The surface covered by this nanobody consisted of a short helix bearing a tryptophan and an arginine, a strand with a second tryptophan, and neighboring loops that offered a tyrosine and several basic side chains. It belonged to the hypervirulence associated protein TUDOR domain-containing protein from Cheoctovirus.

Target sequence: MSKFKVGDTVIVEASYNESRWGGRKSWEDKVARVGRKYLYLHGDGRKAFDVETGVQKTEYSGSARTVWTPEDWRASQHRKAVAEAIP

Starting nanobody: QVQLVESGGGLVQAGDSLRLSCAASGRTFSDLILGWFRQAPGKERERVASIFSGYSSADYADSVKGRFTISRDNAKRTLYLQMNTLKPEDTAVYYCAARLDEYSDYWGQGTQVTVSS

Computed backbone of the complex, before any changes:
Amino acid sequence: MSKFKVGDTVIVEASYNESRWGGRKSWEDKVARVGRKYLYLHGDGRKAFDVETGVQKTEYSGSARTVWTPEDWRASQHRKAVAEAIP
Amino acid sequence: QVQLVESGGGLVQAGDSLRLSCAASGRTFSDLILGWFRQAPGKERERVASIFSGYSSADYADSVKGRFTISRDNAKRTLYLQMNTLKPEDTAVYYCAARLDEYSDYWGQGTQVTVSS
């Protein structure tokens, strides 16, 4: 059973390429479709995300976005904040 | 390879509007991450607005939120910046920028915007 279901609110994390200009690094979206291997979002239904990893399928280096459940996103951000606090 | 050409700059008065255009040639336009940057004399180049690949997200510098709107027309291969309620602080050379992957950044030559008080 995928951790993502149709209608779920998710956090989309911008790709490396998108975020390295600065600015917004994440936003909310909703799951539009869930297939066997990929899920798709309402915001841009052409982008496929791996149902297991949440990582966008793409052919360009550094261009993959990542989809997170809100819970996993919060945990990821906490780990990042702790890491940045270490000298 | 991607080539970018800006247009629409000029001299205007505070409170006026301008619309900048950036014509793109080369690779598939819809895959590009696109943005507008500006550089005033003696200052570092700063991001004004960016629009991610596809249509789903735009992001703005705090100084221009609510006044500027970035948009793209994939059919015309054109990026736009609608600048409303211009202020003298918006005076700068404005650059169109594109990114496809980790190693490929493309820049236009710039268009001057001058806002007099």
């Amino acid at each position: 059973m995928s951790k993502f279901k149709v209608g779920d609110t998710v956090i989309v994390e911008a790709s490396y390429n998108e975020s390295r200009w600065g600015g917004r690094k994440s936003w909310e979206d909703k799951v539009a479709r869930v297939g066997r291997k990929y899920l798709y979002l309402h915001g841009d239904g052409r982008k496929a995300f791996d149902v297991e990893t949440g990582v966008q399928k793409t052919e360009y280096s550094g261009s993959a976005r990542t989809v997170w459940t809100p819970e996993d996103w919060r945990a990821s951000q906490h780990r990042k904040a702790v890491a940045e606090a270490i000298p | 390879q991607v080539q970018l050409v800006e247009s629409g700059g000029g001299l205007v008065q505070a409170g006026d509007s301008l619309r900048l255009s950036c014509a793109a040639s080369g690779r598939t336009f819809s895959d590009l991450i696109l943005g507008w940057f500006r550089q005033a004399p003696g200052k570092e180049r700063e991001r004004v607005a960016s629009i991610f690949s596809g249509y789903s997200s735009a992001d703005y510098a705090d100084s221009v939120k609510g006044r500027f709107t970035i948009s793209r027309d994939n059919a015309k291969r054109t990026l736009y910046l609608q600048m409303n309620t211009l202020k003298p602080e918006d005076t700068a050379v404005y650059y169109c920028a594109a990114r496809l992957d980790e190693y490929s950044d493309y820049w236009g030559q710039g268009t001057q915007v001058t806002v007099s008080s």

Structures and binding effects alike were predicted by computer, not measured. Each step made replacements in the incumbent, the best design so far, and was judged against it.

## Step 1: Leu100 and Asp101

Changing Leu100 to Asp and Asp101 to Pro in CDR3, the third binding loop, was expected to give a weaker binder. Both original residues lay against target Tyr60, and the Asp101 backbone hydrogen-bonded to target Arg20. The variant could not be placed reliably, so its contacts were unknown, but added charge or a constrained backbone may have disturbed the loop.

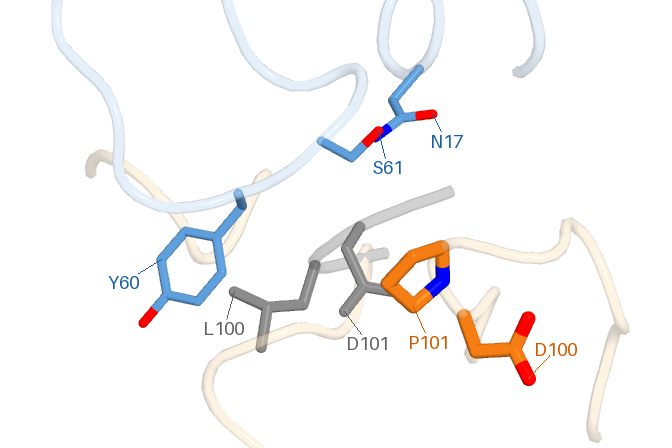
Leu100 to Asp and Asp101 to Pro near target Asn17, Tyr60 and Ser61, with old side chains gray, new ones orange and target residues blue. These views use one predicted model apiece and draw its polar contacts as dashes; the discussion ignores those that don't recur across predictions.

## Step 2: Arg99 and Asp101

Arg99 to Gln with Asp101 to Tyr also yielded a predicted weaker binder. In CDR3, Arg99 had rested on the target helix at Asn17, Arg20 and Trp21, hydrogen-bonding to the Asn17 backbone while bringing a like charge near Arg20. Without a dependable new structure, neither replacement could be singled out.

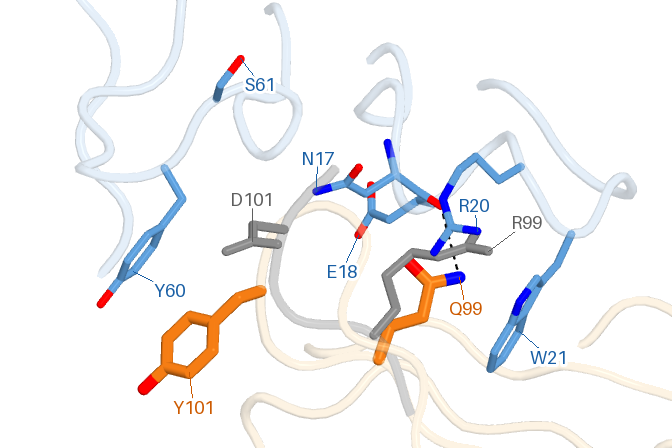
Arg99 to Gln and Asp101 to Tyr beside target Asn17, Arg20, Trp21 and Tyr60.

## Step 3: Ala98 and Glu102

With Ala98 to Ile and Glu102 to Leu in CDR3, the nanobody was expected to bind more weakly. Ala98 had only grazed target Trp21, whereas Glu102 met target Tyr16 and Gly62 and hydrogen-bonded to Ser61. The new arrangement was uncertain, but leucine's side chain could not have supplied that bond.

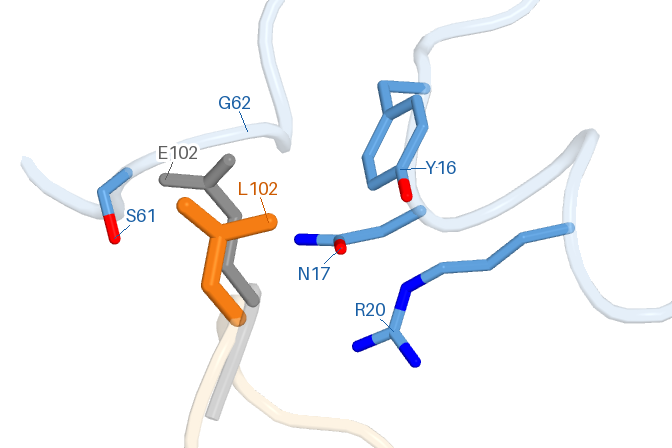
Glu102 to Leu near target Tyr16, Ser61 and Gly62.

## Step 4: Glu102

Glu102 to His alone made a predicted weaker binder. Besides its bonds to target Ser61, the glutamate had used its backbone to hydrogen-bond with target Asn17 and Arg20. Histidine may have upset this network in the starting loop, although no trustworthy placement emerged to show it.

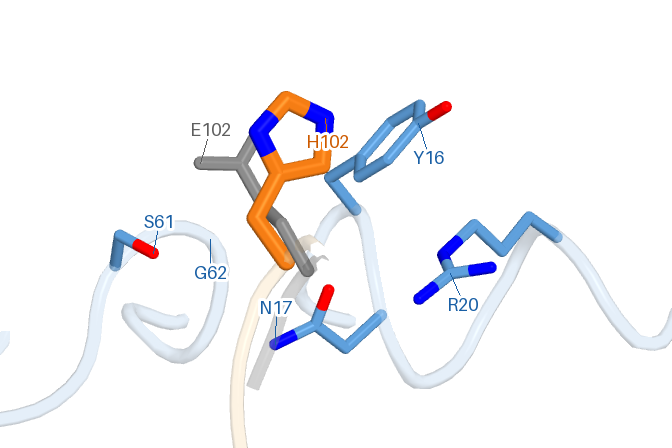
Glu102 to His among target Tyr16, Asn17, Arg20 and Ser61.

## Step 5: Ser57 and Asp105

Ser57 to Gln in CDR2 and Asp105 to Trp in CDR3 together weakened predicted binding. Ser57 had merely brushed target Arg24 and Trp27, but Asp105 formed a salt bridge with target Arg20. Losing that charge pair was a plausible cost, though the variant's contacts remained unresolved.

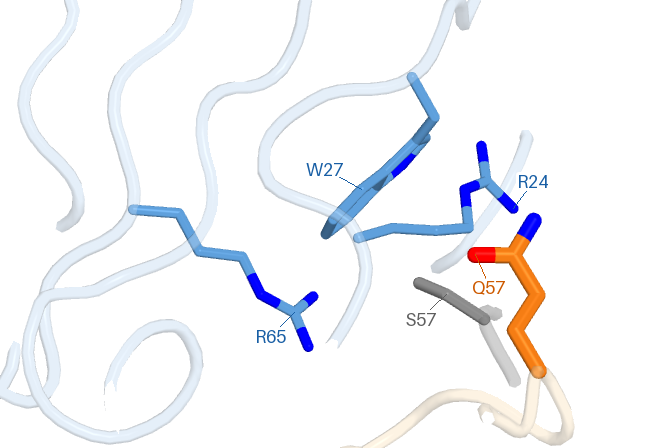
Ser57 to Gln near target Arg24, Trp27 and Arg65.

## Step 6: Tyr55

After Tyr55 to Ile in CDR2, the design was expected to bind about as well as before. The tyrosine had no consistent partner, and isoleucine only skimmed target Gly43, so little was lost or gained. The starting design remained the incumbent.

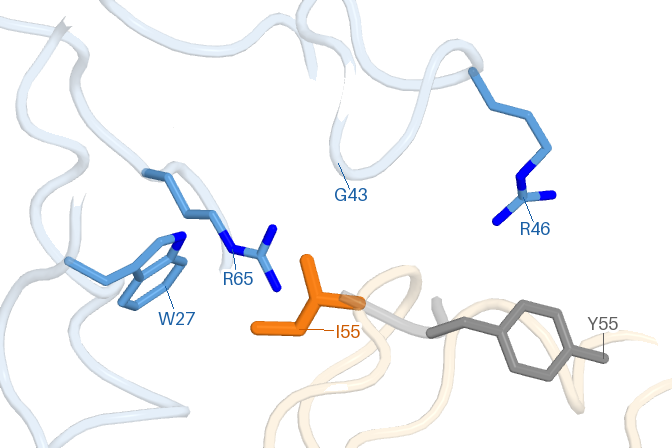
Tyr55 to Ile near target Trp27 and Gly43.

## Step 7: Ala98 and Asp101

Pairing Ala98 to Met with Asp101 to Ser was expected to produce a weaker binder. The complex was too uncertain to interpret. Methionine may have crowded the base of CDR3, or serine may have sat less well against target Tyr60.

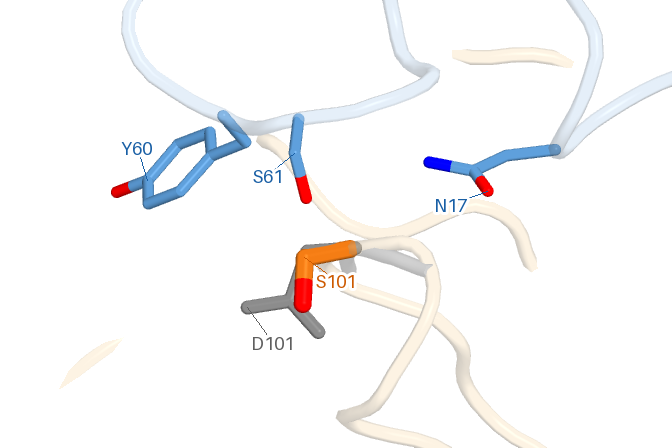
Asp101 to Ser beside target Asn17, Tyr60 and Ser61.

## Step 8: Asp31 and Asp101

Asp31 to Gly in CDR1, made with Asp101 to Glu, lowered the expected affinity. Asp31 had both touched and hydrogen-bonded to target Tyr60. Glycine removed that side chain, while glutamate lengthened another neighbor of the same ring. Either could have mattered, and no clear binding geometry distinguished them.

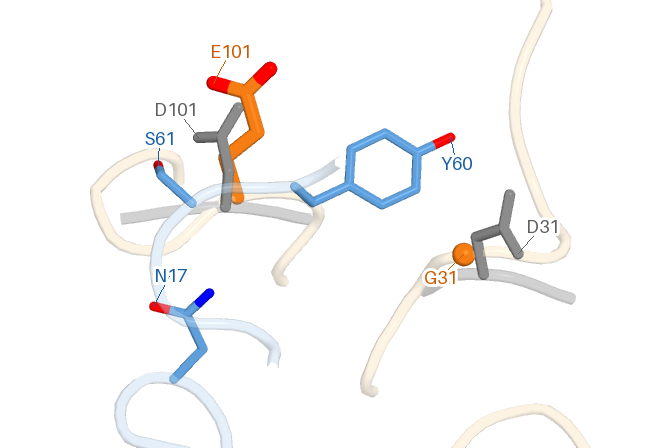
Asp31 to Gly and Asp101 to Glu, overlaid on the incumbent's pose near target Tyr60.

## Step 9: Leu100 and Asp105

The variant carrying Leu100 to Asn and Asp105 to Pro was expected to be a weaker binder. Its position was poorly defined, but it lacked both the hydrophobic side chain that had met target Tyr60 and the acid that had paired with target Arg20.

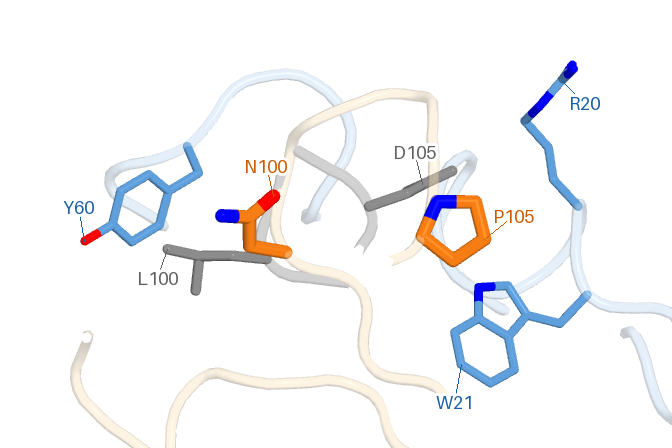
Leu100 to Asn and Asp105 to Pro with target Arg20, Trp21 and Tyr60.

## Step 10: Asp31 and Tyr55

Asp31 to Ala with Tyr55 to Asn gave a computed loss of affinity. Alanine could not keep the side-chain hydrogen bond to target Tyr60. Tyr55 had no lasting contact to lose, but without a credible complex an effect of asparagine could not be excluded.

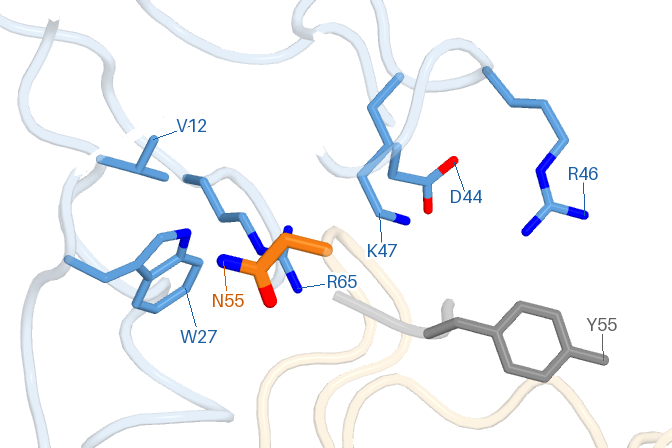
Tyr55 to Asn, overlaid on the incumbent's pose near target Trp27, Asp44 and Arg65.

## Step 11: Leu100

By itself, Leu100 to Pro was expected to make a weaker binder. The variant had no settled placement. Proline may have given up leucine's contact with target Tyr60 or bent CDR3 unfavorably at this position.

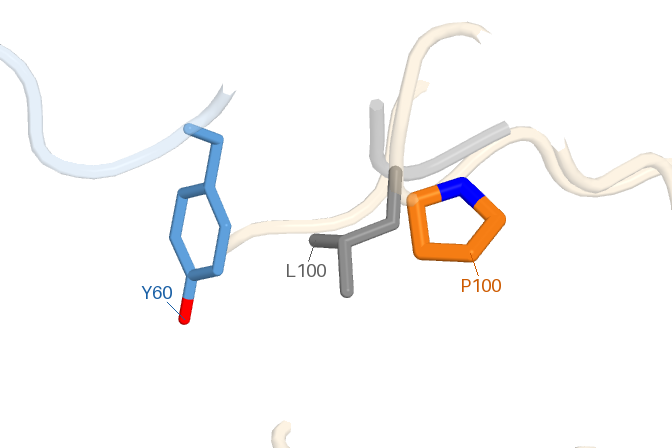
Leu100 to Pro beside target Tyr60.

## Step 12: Phe52 and Asp105

Phe52 to Tyr in CDR2 and Asp105 to His led to a predicted weaker binder. Phe52 had nestled against target Glu18 and Trp27, where an extra hydroxyl might not fit, and histidine lacked the negative charge that suited target Arg20. New contacts could not be assigned.

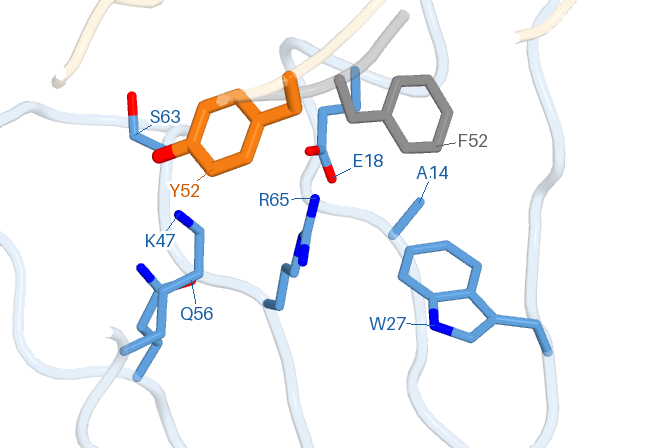
Phe52 to Tyr near target Glu18 and Trp27.

## Step 13: Ser53

Changing Ser53 to Leu in CDR2 was expected to weaken binding. Serine had hydrogen-bonded to target Lys47 and, through its backbone, to target Arg65. A larger, nonpolar group probably suited this basic patch poorly, though its placement was unclear.

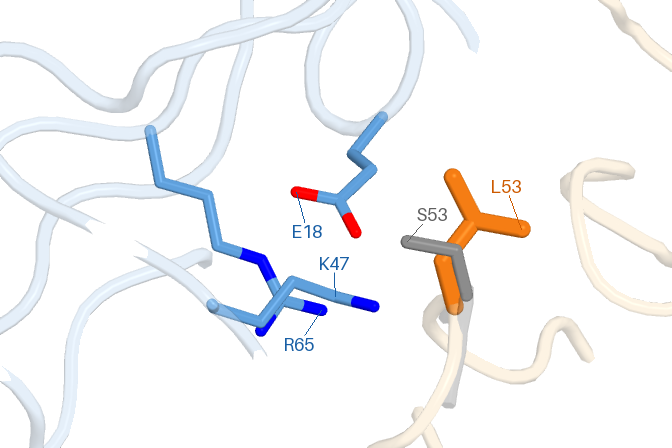
Ser53 to Leu among target Glu18, Lys47 and Arg65.

## Step 14: Ile33 and Glu102

Ile33 to Leu in CDR1 plus Glu102 to Gly gave an expected weaker binder, leaving the starting design as incumbent. Ile33 had fitted against target Asn17, Glu18 and Trp21. Altered branching there, or a looser CDR3, could have been responsible, but no reliable structure was obtained.

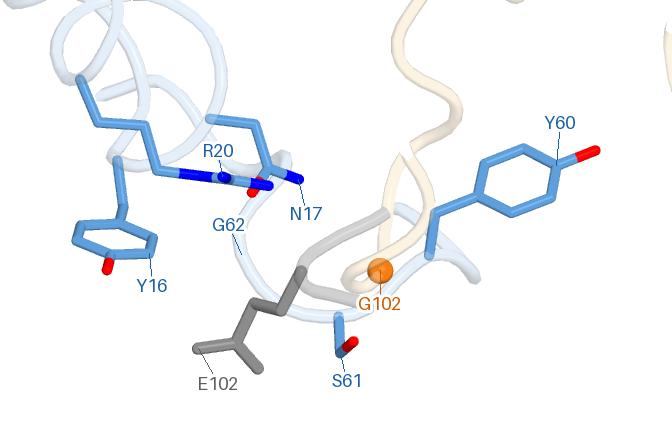
Glu102 to Gly, overlaid on the incumbent's pose near target Tyr16, Ser61 and Gly62.

## Step 15: Arg99 and Glu102

With Arg99 to Pro and Glu102 to His, the design was expected to be a stronger binder and became the incumbent. Pro99 still lay against target Asn17 and Trp21, giving up the hydrogen bond to Asn17 but removing the positive charge beside Arg20. His102 kept contact with target Tyr16, Ser61 and Gly62, without glutamate's hydrogen bonds.

Elsewhere, binder Ser50 gained a hydrogen bond to the target Trp21 backbone, and Phe52 reached target Trp21 and Gly22. Binder Asp31 lost its hold on target Tyr60, as did Ile33 on target Trp21.

Because histidine alone had been unfavorable, the benefit depended on proline, separately or in combination. Relieved repulsion and a reshaped loop were both plausible reasons. Removing the charge with glutamine had not sufficed in step 2, although a second replacement clouded that comparison.

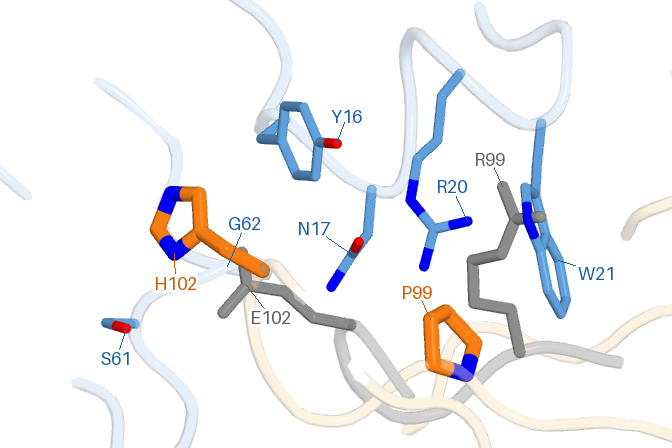
Arg99 to Pro and Glu102 to His with target Tyr16, Asn17, Arg20, Trp21 and Ser61.

## Step 16: Tyr55

Tyr55 to Ile, repeated on the new incumbent, gave a predicted stronger binder and was kept. Here the tyrosine had leaned on target Gly43 and Asp44, whereas isoleucine met target Trp27, probably a better partner for a hydrophobic group. Binder Leu32, Ile33 and Phe52 gained contacts with target Tyr60, Trp21 and Arg24, respectively, while Ile33, Phe52 and Leu100 lost those with target Asn17, Trp21 and Tyr60. The contrast with step 6 showed that a replacement's value could depend on another loop.

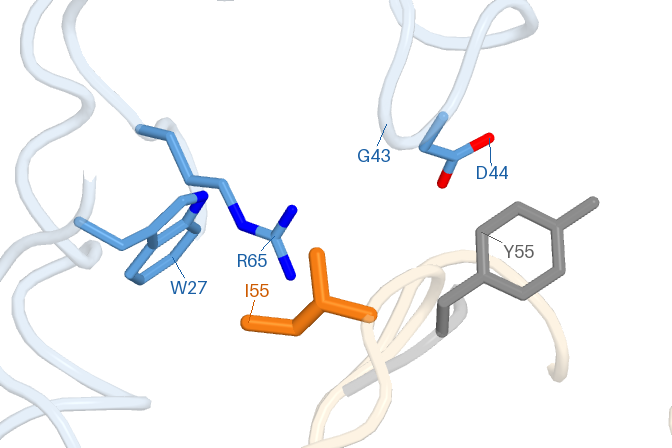
Tyr55 to Ile beside target Trp27, Gly43 and Asp44.

## Step 17: Ser30 and Leu34

Ser30 to Asp and Leu34 to Met, both in CDR1, were expected to make a stronger binder and were carried forward. Serine had scarcely reached target Lys47. Aspartate formed a salt bridge with target Arg46, and its backbone hydrogen-bonded to Lys47. Position 34 stayed at the fringe of target Trp21. The charge pair was the likelier explanation, but neither replacement was tested alone.

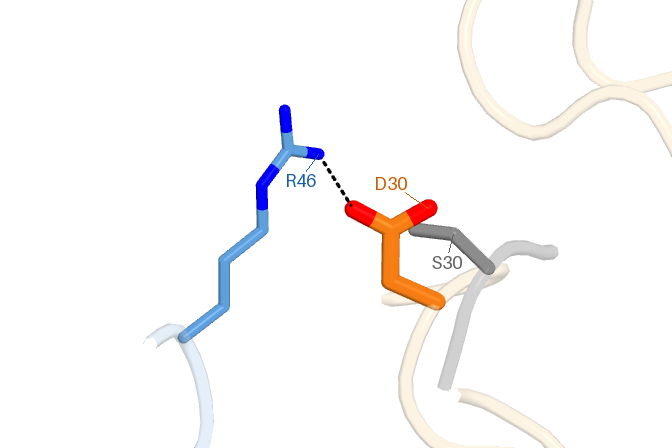
Ser30 to Asp beside target Arg46.

## The resulting design

The best design combined Asp30, Met34, Ile55, Pro99 and His102. It was expected to be a far stronger binder than the starting nanobody, with moderate confidence in its modelled interface.

Final nanobody: QVQLVESGGGLVQAGDSLRLSCAASGRTFDDLIMGWFRQAPGKERERVASIFSGISSADYADSVKGRFTISRDNAKRTLYLQMNTLKPEDTAVYYCAAPLDHYSDYWGQGTQVTVSS

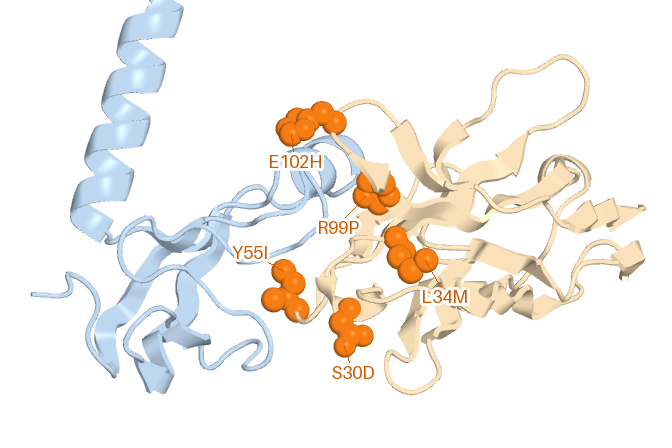
The final complex, with the target pale blue, the binder pale orange and side chains that differ from the start as orange spheres.

The predictions favored nonpolar cover for the target's aromatic rings: binder Ile33, Phe37, Ala97 and Pro99 around Trp21, binder Phe52 and Ile55 against Trp27, and binder Val2 and Leu32, joined by Thr28, against Tyr60. They also favored complementary charges, with binder Asp30, Asp105 and Arg27 facing target Arg46, Arg20 and Glu59, respectively. Polar groups completed the fit. Binder Arg47 and Ser50 bonded to the target Trp21 backbone, and binder Asp31, Ser53 and His102 to target Thr58, Lys47 and Ser61.

The predictions disfavored leucine in place of the small, polar Ser53, proline at binder position 100, and His102 while Arg99 remained. Every variant that replaced Asp31, Asp101 or Asp105 also fared worse, so keeping those acids appeared prudent, although each was changed only alongside another residue.